An antibody Fv against a bacterial cold-shock protein

The starting design was an antibody Fv lying across the loops and strands of a bacterial cold-shock protein.

Target: MPTGTVKWFDHAKGYGFIHPDDGSADLFAHFSSIVETTDARPLARDDHVQYEVGPGKKGPQANTISVIG

Starting design: VH: EVQLVESGGGLVQPGGSLRLSCAASGFTVRYNYMHWVRQAPGKGLEWVGWINANGGGMDYADSVKGRFTISADTSKNTAYLQMNSLRAEDTAVYYCARGYKRYFYWGQGTLVTVSS VL: DIQMTQSPSSLSASVGDRVTITCRASQDIEDFLAWYQQKPGKAPKLLIYSASILKSGVPSRFSGSGSGTDFTLTISSLQPEDFATYYCQQLFELRTTFGQGTKVEIK

Predicted complex (target, then binder):
Amino acid sequence: MPTGTVKWFDHAKGYGFIHPDDGSADLFAHFSSIVETTDARPLARDDHVQYEVGPGKKGPQANTISVIG
Amino acid sequence: EVQLVESGGGLVQPGGSLRLSCAASGFTVRYNYMHWVRQAPGKGLEWVGWINANGGGMDYADSVKGRFTISADTSKNTAYLQMNSLRAEDTAVYYCARGYKRYFYWGQGTLVTVSS
Amino acid sequence: DIQMTQSPSSLSASVGDRVTITCRASQDIEDFLAWYQQKPGKAPKLLIYSASILKSGVPSRFSGSGSGTDFTLTISSLQPEDFATYYCQQLFELRTTFGQGTKVEIK
Repeated sequence: MPTGTVKWFDHAKGYGFIHPDDGSADLFAHFSSIVETTDARPLARDDHVQYEVGPGKKGPQANTISVIG
Repeated sequence: EVQLVESGGGLVQPGGSLRLSCAASGFTVRYNYMHWVRQAPGKGLEWVGWINANGGGMDYADSVKGRFTISADTSKNTAYLQMNSLRAEDTAVYYCARGYKRYFYWGQGTLVTVSS
Repeated sequence: DIQMTQSPSSLSASVGDRVTITCRASQDIEDFLAWYQQKPGKAPKLLIYSASILKSGVPSRFSGSGSGTDFTLTISSLQPEDFATYYCQQLFELRTTFGQGTKVEIK
């Protein structure tokens, strides 16, 4: 499972970017792709996250995003 | 099943106040973006604002900013819309909605009429 | 705010007609677009999400297309129950916005 760190997340707009741990290009992260759980919260800068990489209009984006630490 | 039930609508004079409630079931209000959307008679849908009670903040349409306040009571699984300094143009059916992935789940709405 | 401009504002059509409704966003919203049907006195009912994905239980005569700024809802063969008002919604930003609506009336 790919992992990375949230670069920034704009709470007003509901999107941001993730720095992949493997050094690949930053991934778009949209609020609709965050996994809903009883402990779920909006992403914040420096959150460590796990995700799947999926297709996007301007290249790969992060899907099924969950905070891991 | 997801259900949202709005209440508290009614007739109010200009300059008055009213609080709407949105009782939710089938999901947890705390962990979801809760929206209010209104529709004036014969008009289209107008987004009013949202809240995320788990640290996500809130936001409002410019037309209501400073007059309306969205809040949530997570222990009652209920969102609220406090409307102050009401104007005739605030007359509308007010919908509560759950923002879910790529679309909204909607309540059935409650009518607010602002008239002398 | 992202502005959604819907056209036409109204149209008259007969049962069996092909109906096309368009929605234009003021900026690129990728595929974060939903289409709703609304009948008088009722809440909006979801038809299409992610620009082109048909909601479960919605008849296959409804379809959506487009990405970026230009989107289309098509009803391939209009049925009596399809006379309603249709709205597009952008969900690219949390400050969601709607088109002004398209009223589809019987001719």

Structures and changes in binding were all computed, not measured. Numbering is sequential along each chain; H: and L: mark the heavy and light chains, and unprefixed residues are the target's.

On the light side, L:L91 to L:L94 of CDR-L3 lay against K13, G14, Y15, F28 and F31, with main-chain hydrogen bonds to K13 and H30. The heavy chain met H11, S32 and the loop from E36 to P42, where H:R98 formed a salt bridge with E36. Each variant was built on the best design so far, the reference, and compared with it.

1. H:N54M replaced a CDR-H2 asparagine that hydrogen-bonded to the backbone of A40. The complex was predicted to form less readily. Methionine rested against R41 but lost the bond, and nonpolar contact was probably poor compensation. The reference stood.

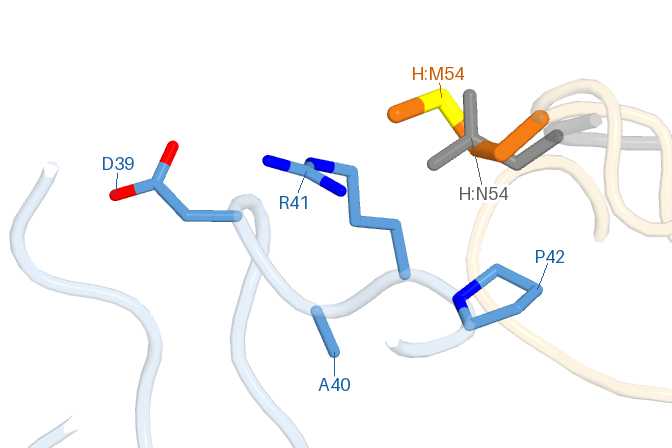
H:N54M beside target D39, A40, R41 and P42, with the old side chain gray, the new one orange and the target's residues blue. Each close-up shows one of several predicted models, with close polar atoms joined by dashes; only those that persist from model to model count as bonds in the text.

2. H:R30Y in CDR-H1 and L:I53T in CDR-L2 changed two residues with no steady hold on the target. The modelled complex was less stable, and both were dropped. Neither new side chain engaged the target, and although H:N54 gained contact with R41, the contacts did not explain the loss.

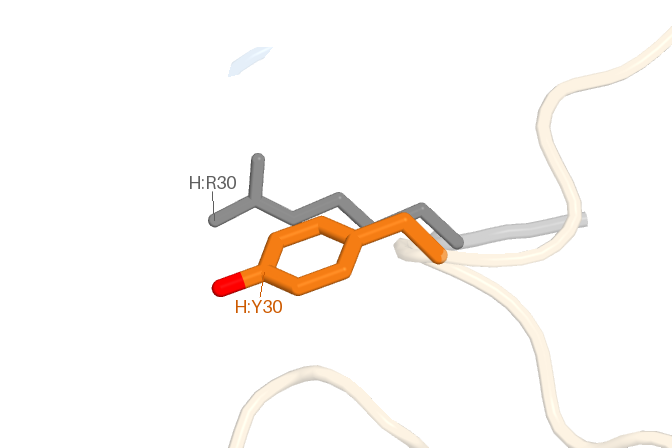
H:R30Y, with no target residue near enough to be drawn.

3. H:Y31S and L:F32Y came together. The CDR-H1 tyrosine had leaned on T38 and bonded to its backbone, while the CDR-L1 phenylalanine lay against F28 and H30. Predicted affinity rose sharply, and this became the reference. Serine bonded to the T37 backbone and fitted against T38 and A40; L:Y32 kept only H30. H:Y33 gained F31, and H:N54 gained R41 and a bond to the D39 backbone, though H:R102 lost its bond to S32. A smaller residue may have let the heavy chain settle closer, but neither replacement could be credited alone.

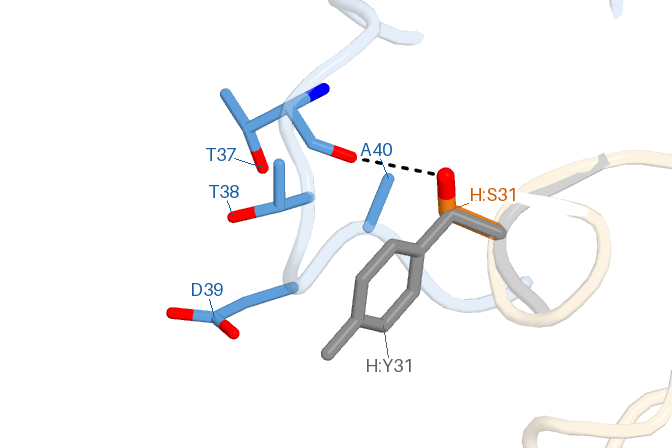
H:Y31S beside target T37, T38, D39 and A40.

4. H:G56E altered a CDR-H2 glycine that grazed H11 and P42, and L:E30W a CDR-L1 glutamate lying against K57. Computed binding went down, so neither was kept. The new glutamate met P42, tryptophan spread over F28, K57 and K58, and L:Y32 bonded to Q61, but H:N54 lost D39 and R41. Either disturbing CDR-H2 or removing an acid near two lysines could have been responsible.

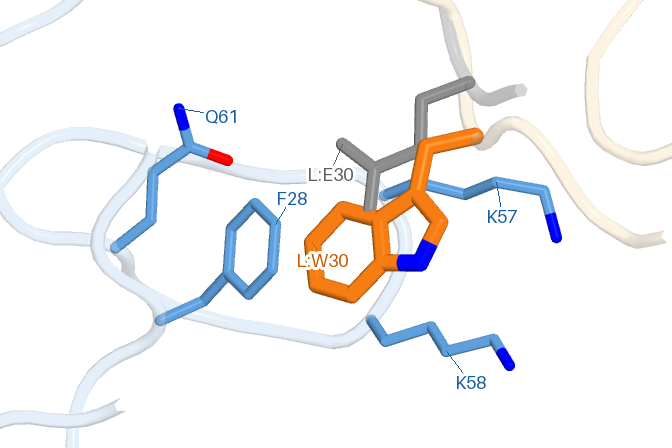
L:E30W beside target F28, K57, K58 and Q61.

5. H:R30K exchanged an arginine that by now bonded to the T38 backbone and formed a salt bridge with D39. The complex was expected to form about as readily, and the reference was unchanged. Lysine held neither contact, which suggested that these polar interactions were worth little, as is common where water competes for them.

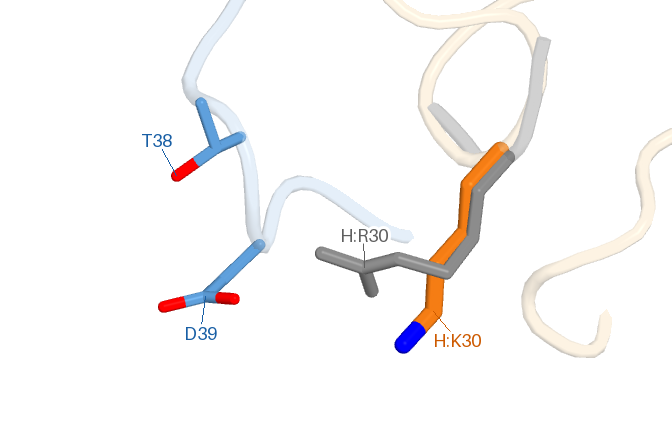
H:R30K beside target T38 and D39.

6. H:G55L put a side chain on a CDR-H2 glycine that only brushed H11 and P42. The complex was predicted to be much less stable, and glycine stayed. Leucine contacted both residues, but H:N54 lost its bond to the D39 backbone. The loop probably needed the small size or backbone freedom of glycine here.

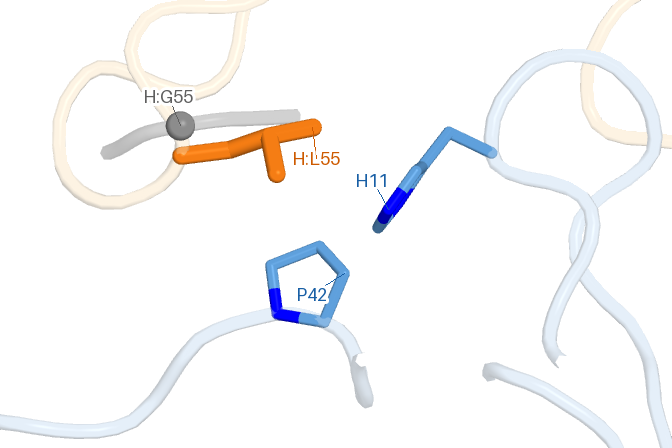
H:G55L beside target H11 and P42.

7. H:G57L did the same two residues along, where glycine had no steady target contact. Modelled affinity went up, and the variant became the reference. Leucine lay against H11 and P42 with no contacts lost elsewhere. This position apparently had room for a hydrophobic side chain to cover the two rings without disturbing the loop.

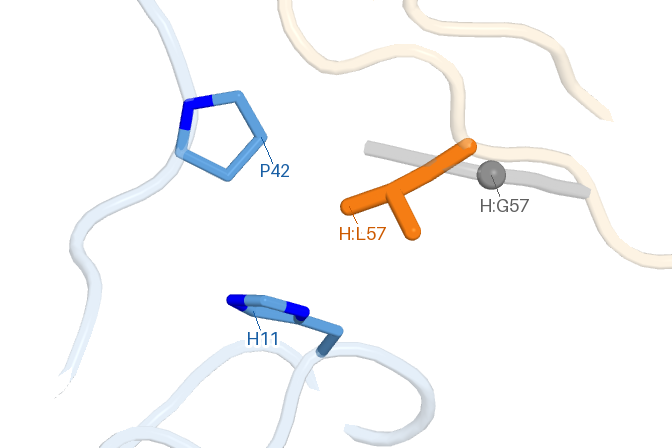
H:G57L beside target H11 and P42.

8. H:L57Y and L:L94F replaced that leucine and another in CDR-L3, which sat against K13, G14 and F31 and shared a main-chain bond with K13. Predicted binding fell steeply, and both leucines were retained. The aromatics preserved those contacts, and tyrosine added a hydrogen bond to H11, but H:Y33 came away from F31. Crowding around F31 was plausible, though the pair did not separate the two effects.

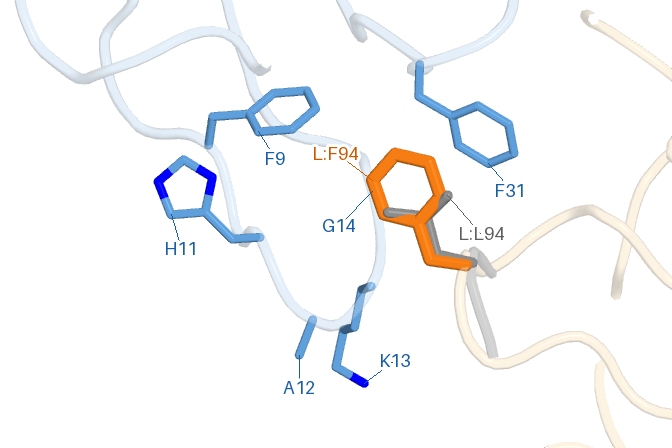
L:L94F beside target F9, H11, A12, K13, G14 and F31.

9. H:S31H enlarged the serine that bonded to the T37 backbone and touched T38 and A40. The modelled complex formed less readily, leaving the reference in place. Histidine contacted E36, T37 and T38 and bonded to the backbone of both threonines, but gave up A40. A close fit by a small residue seemed to matter more than an extra hydrogen bond.

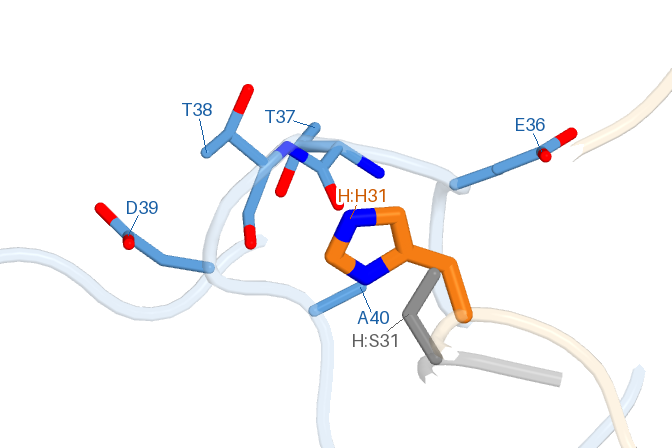
H:S31H beside target E36, T37, T38, D39 and A40.

10. H:L57K put a charge in place of the leucine covering H11 and P42. The complex was computed to be less stable, so leucine stayed. Lysine kept H11 but lost P42, while L:D31 picked up the target's K57. A flexible, charged side chain was presumably a poorer cover for the nonpolar proline ring.

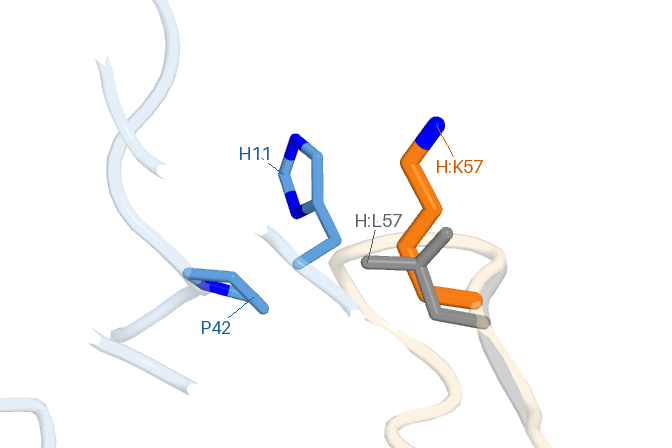
H:L57K beside target H11 and P42.

11. H:N52W replaced a CDR-H2 asparagine resting on P42. Predicted affinity dropped, and the variant was set aside. Tryptophan reached across A40, R41 and P42 and bonded to the A40 backbone, but H:N54 lost R41. The large ring may have competed with its neighbour for the same stretch of target.

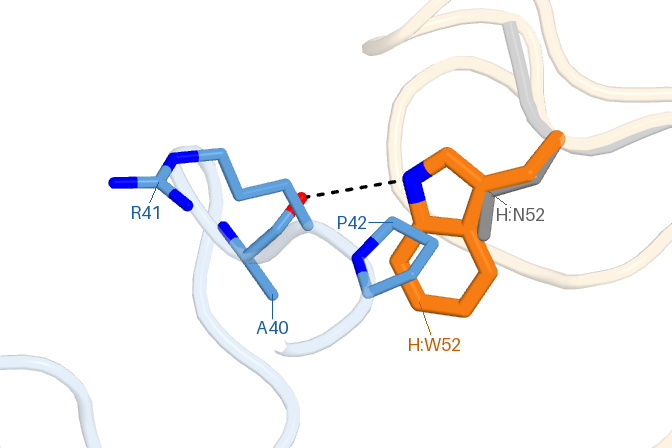
H:N52W beside target A40, R41 and P42.

12. H:R102V shortened a CDR-H3 arginine that now only skimmed S32. Computed binding stayed about level, and the reference was kept. Valine was just as marginal against S32, so neither length nor charge seemed important here.

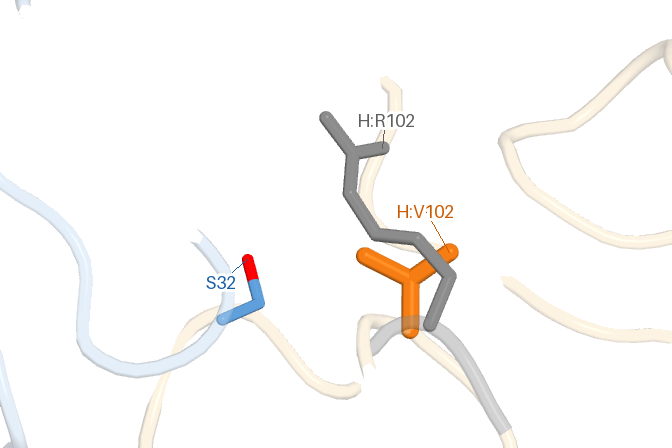
H:R102V beside target S32.

13. H:N32S trimmed a CDR-H1 asparagine in faint contact with E36. The complex was predicted to form more readily, making this the reference. Serine hydrogen-bonded to E36, H:T28 came against T38, and H:N54 moved one backbone bond from D39 to T38. The short hydroxyl side chain probably suited the glutamate better and let CDR-H1 seat more snugly.

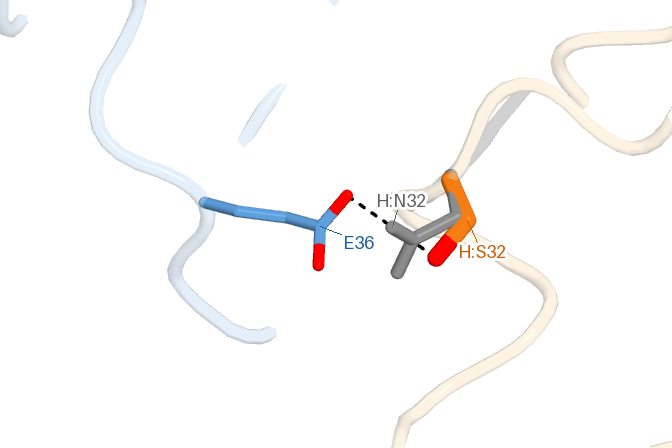
H:N32S beside target E36.

14. H:Y33M removed the CDR-H1 ring that spanned F31 and P42. The modelled complex lost stability, and tyrosine was retained. Methionine scarcely reached P42 and missed F31. Although H:N54 gained contact with D39 and A40, H:T28 left T38, and H:R30 and H:S31 lost their bonds to the target backbone. The rigid ring seemed to brace the whole loop.

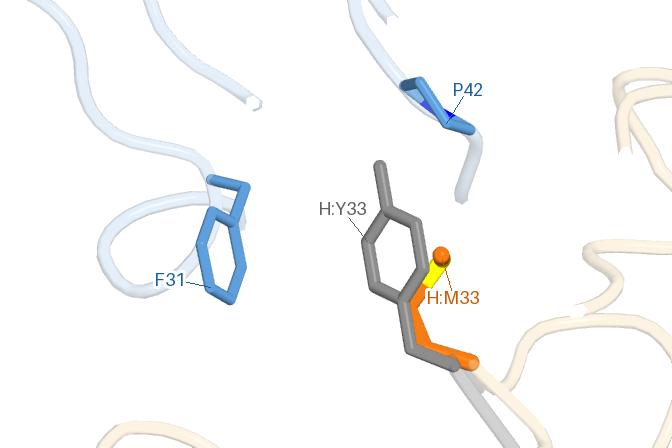
H:Y33M beside target F31 and P42.

15. L:L94Y changed, this time alone, the leucine against K13, G14 and F31. Affinity was predicted to fall greatly, and the reference stood. Tyrosine kept the main-chain bond to K13 but no longer lay against that residue. H:R102 regained S32 and H:N54 shifted from T38 back to D39, while H:Y33 lost F31, as in variant 8. An aromatic ring here was probably too bulky to share F31 with the heavy chain.

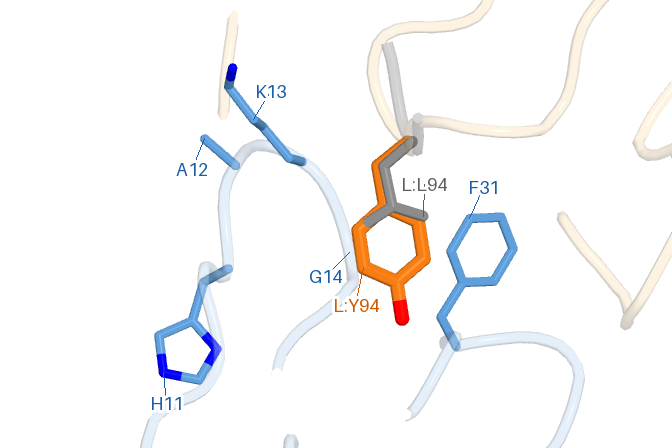
L:L94Y beside target H11, A12, K13, G14 and F31.

16. H:N54Y replaced the asparagine that bonded to the backbone of T38 and A40 and touched R41. Computed binding went down, and asparagine stayed. Tyrosine kept only R41; H:Y100 gained E36, but H:T28 lost T38. As with methionine, the likely cost was losing a compact amide able to pair with the target's main chain.

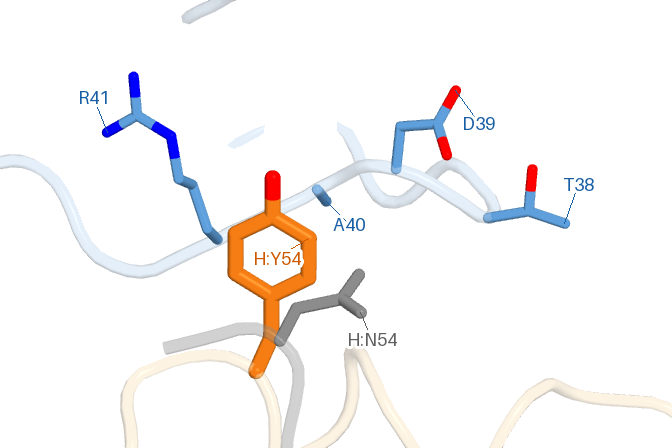
H:N54Y beside target T38, D39, A40 and R41.

17. H:S32A and H:Y33L changed the serine bonded to E36 and the tyrosine on F31 and P42. The complex was expected to form less readily, so neither was carried forward. Alanine could not bond to E36, leucine held only F31, and H:T28 left T38. New contacts from H:N54 to A40 and L:F92 to H30, and a salt bridge from L:E30 to K58, evidently did not compensate. Either replacement could have caused the loss.

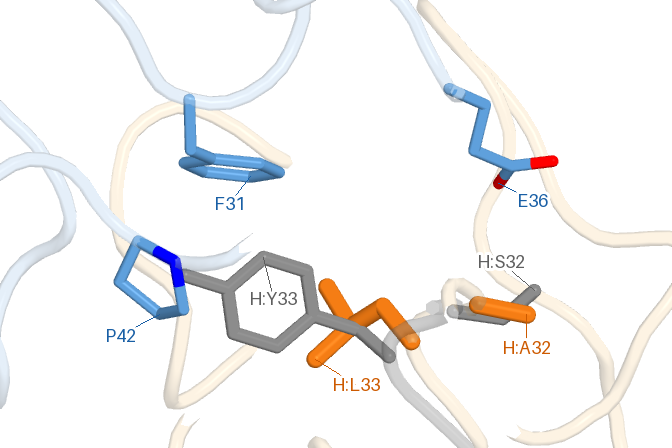
H:Y33L and H:S32A beside target F31, E36 and P42.

The best design was variant 13, carrying H:Y31S, H:N32S, H:G57L and L:F32Y. Its interface was modelled with confidence, and it was predicted to bind far better than the start.

Final design: VH: EVQLVESGGGLVQPGGSLRLSCAASGFTVRSSYMHWVRQAPGKGLEWVGWINANGGLMDYADSVKGRFTISADTSKNTAYLQMNSLRAEDTAVYYCARGYKRYFYWGQGTLVTVSS VL: DIQMTQSPSSLSASVGDRVTITCRASQDIEDYLAWYQQKPGKAPKLLIYSASILKSGVPSRFSGSGSGTDFTLTISSLQPEDFATYYCQQLFELRTTFGQGTKVEIK

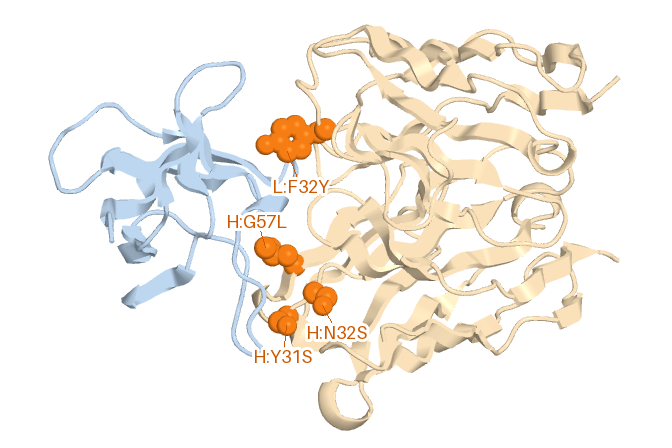
The whole final complex, with the target pale blue, the binder pale orange and side chains that differ from the start as orange spheres.

Along the target's E36 to P42 loop, the predictions favored small polar side chains: serine at H:31 against the T37 backbone, serine at H:32 for E36, and asparagine at H:54 for the backbone of T38 and A40. On the neighbouring rings they favored closely fitted hydrophobic cover, with H:Y33 spanning F31 and P42, H:L57 over H11 and P42, and L:L94 beside G14 and F31. The H:R98 salt bridge and the main-chain bonds from L:L91 and L:F92 to H30 persisted but were never tested. L:Y32 also lay against H30, its own contribution unresolved, while H:30 tolerated lysine and H:102 valine.

The predictions argued most strongly against an aromatic at L:94 and leucine in place of H:G55, and also against bulk at H:31, H:52 or H:54, lysine at H:57, and losing the ring at H:33. Larger side chains often added contacts yet lowered predicted affinity; the one enlargement that helped on its own, H:G57L, covered the target without displacing a neighbour.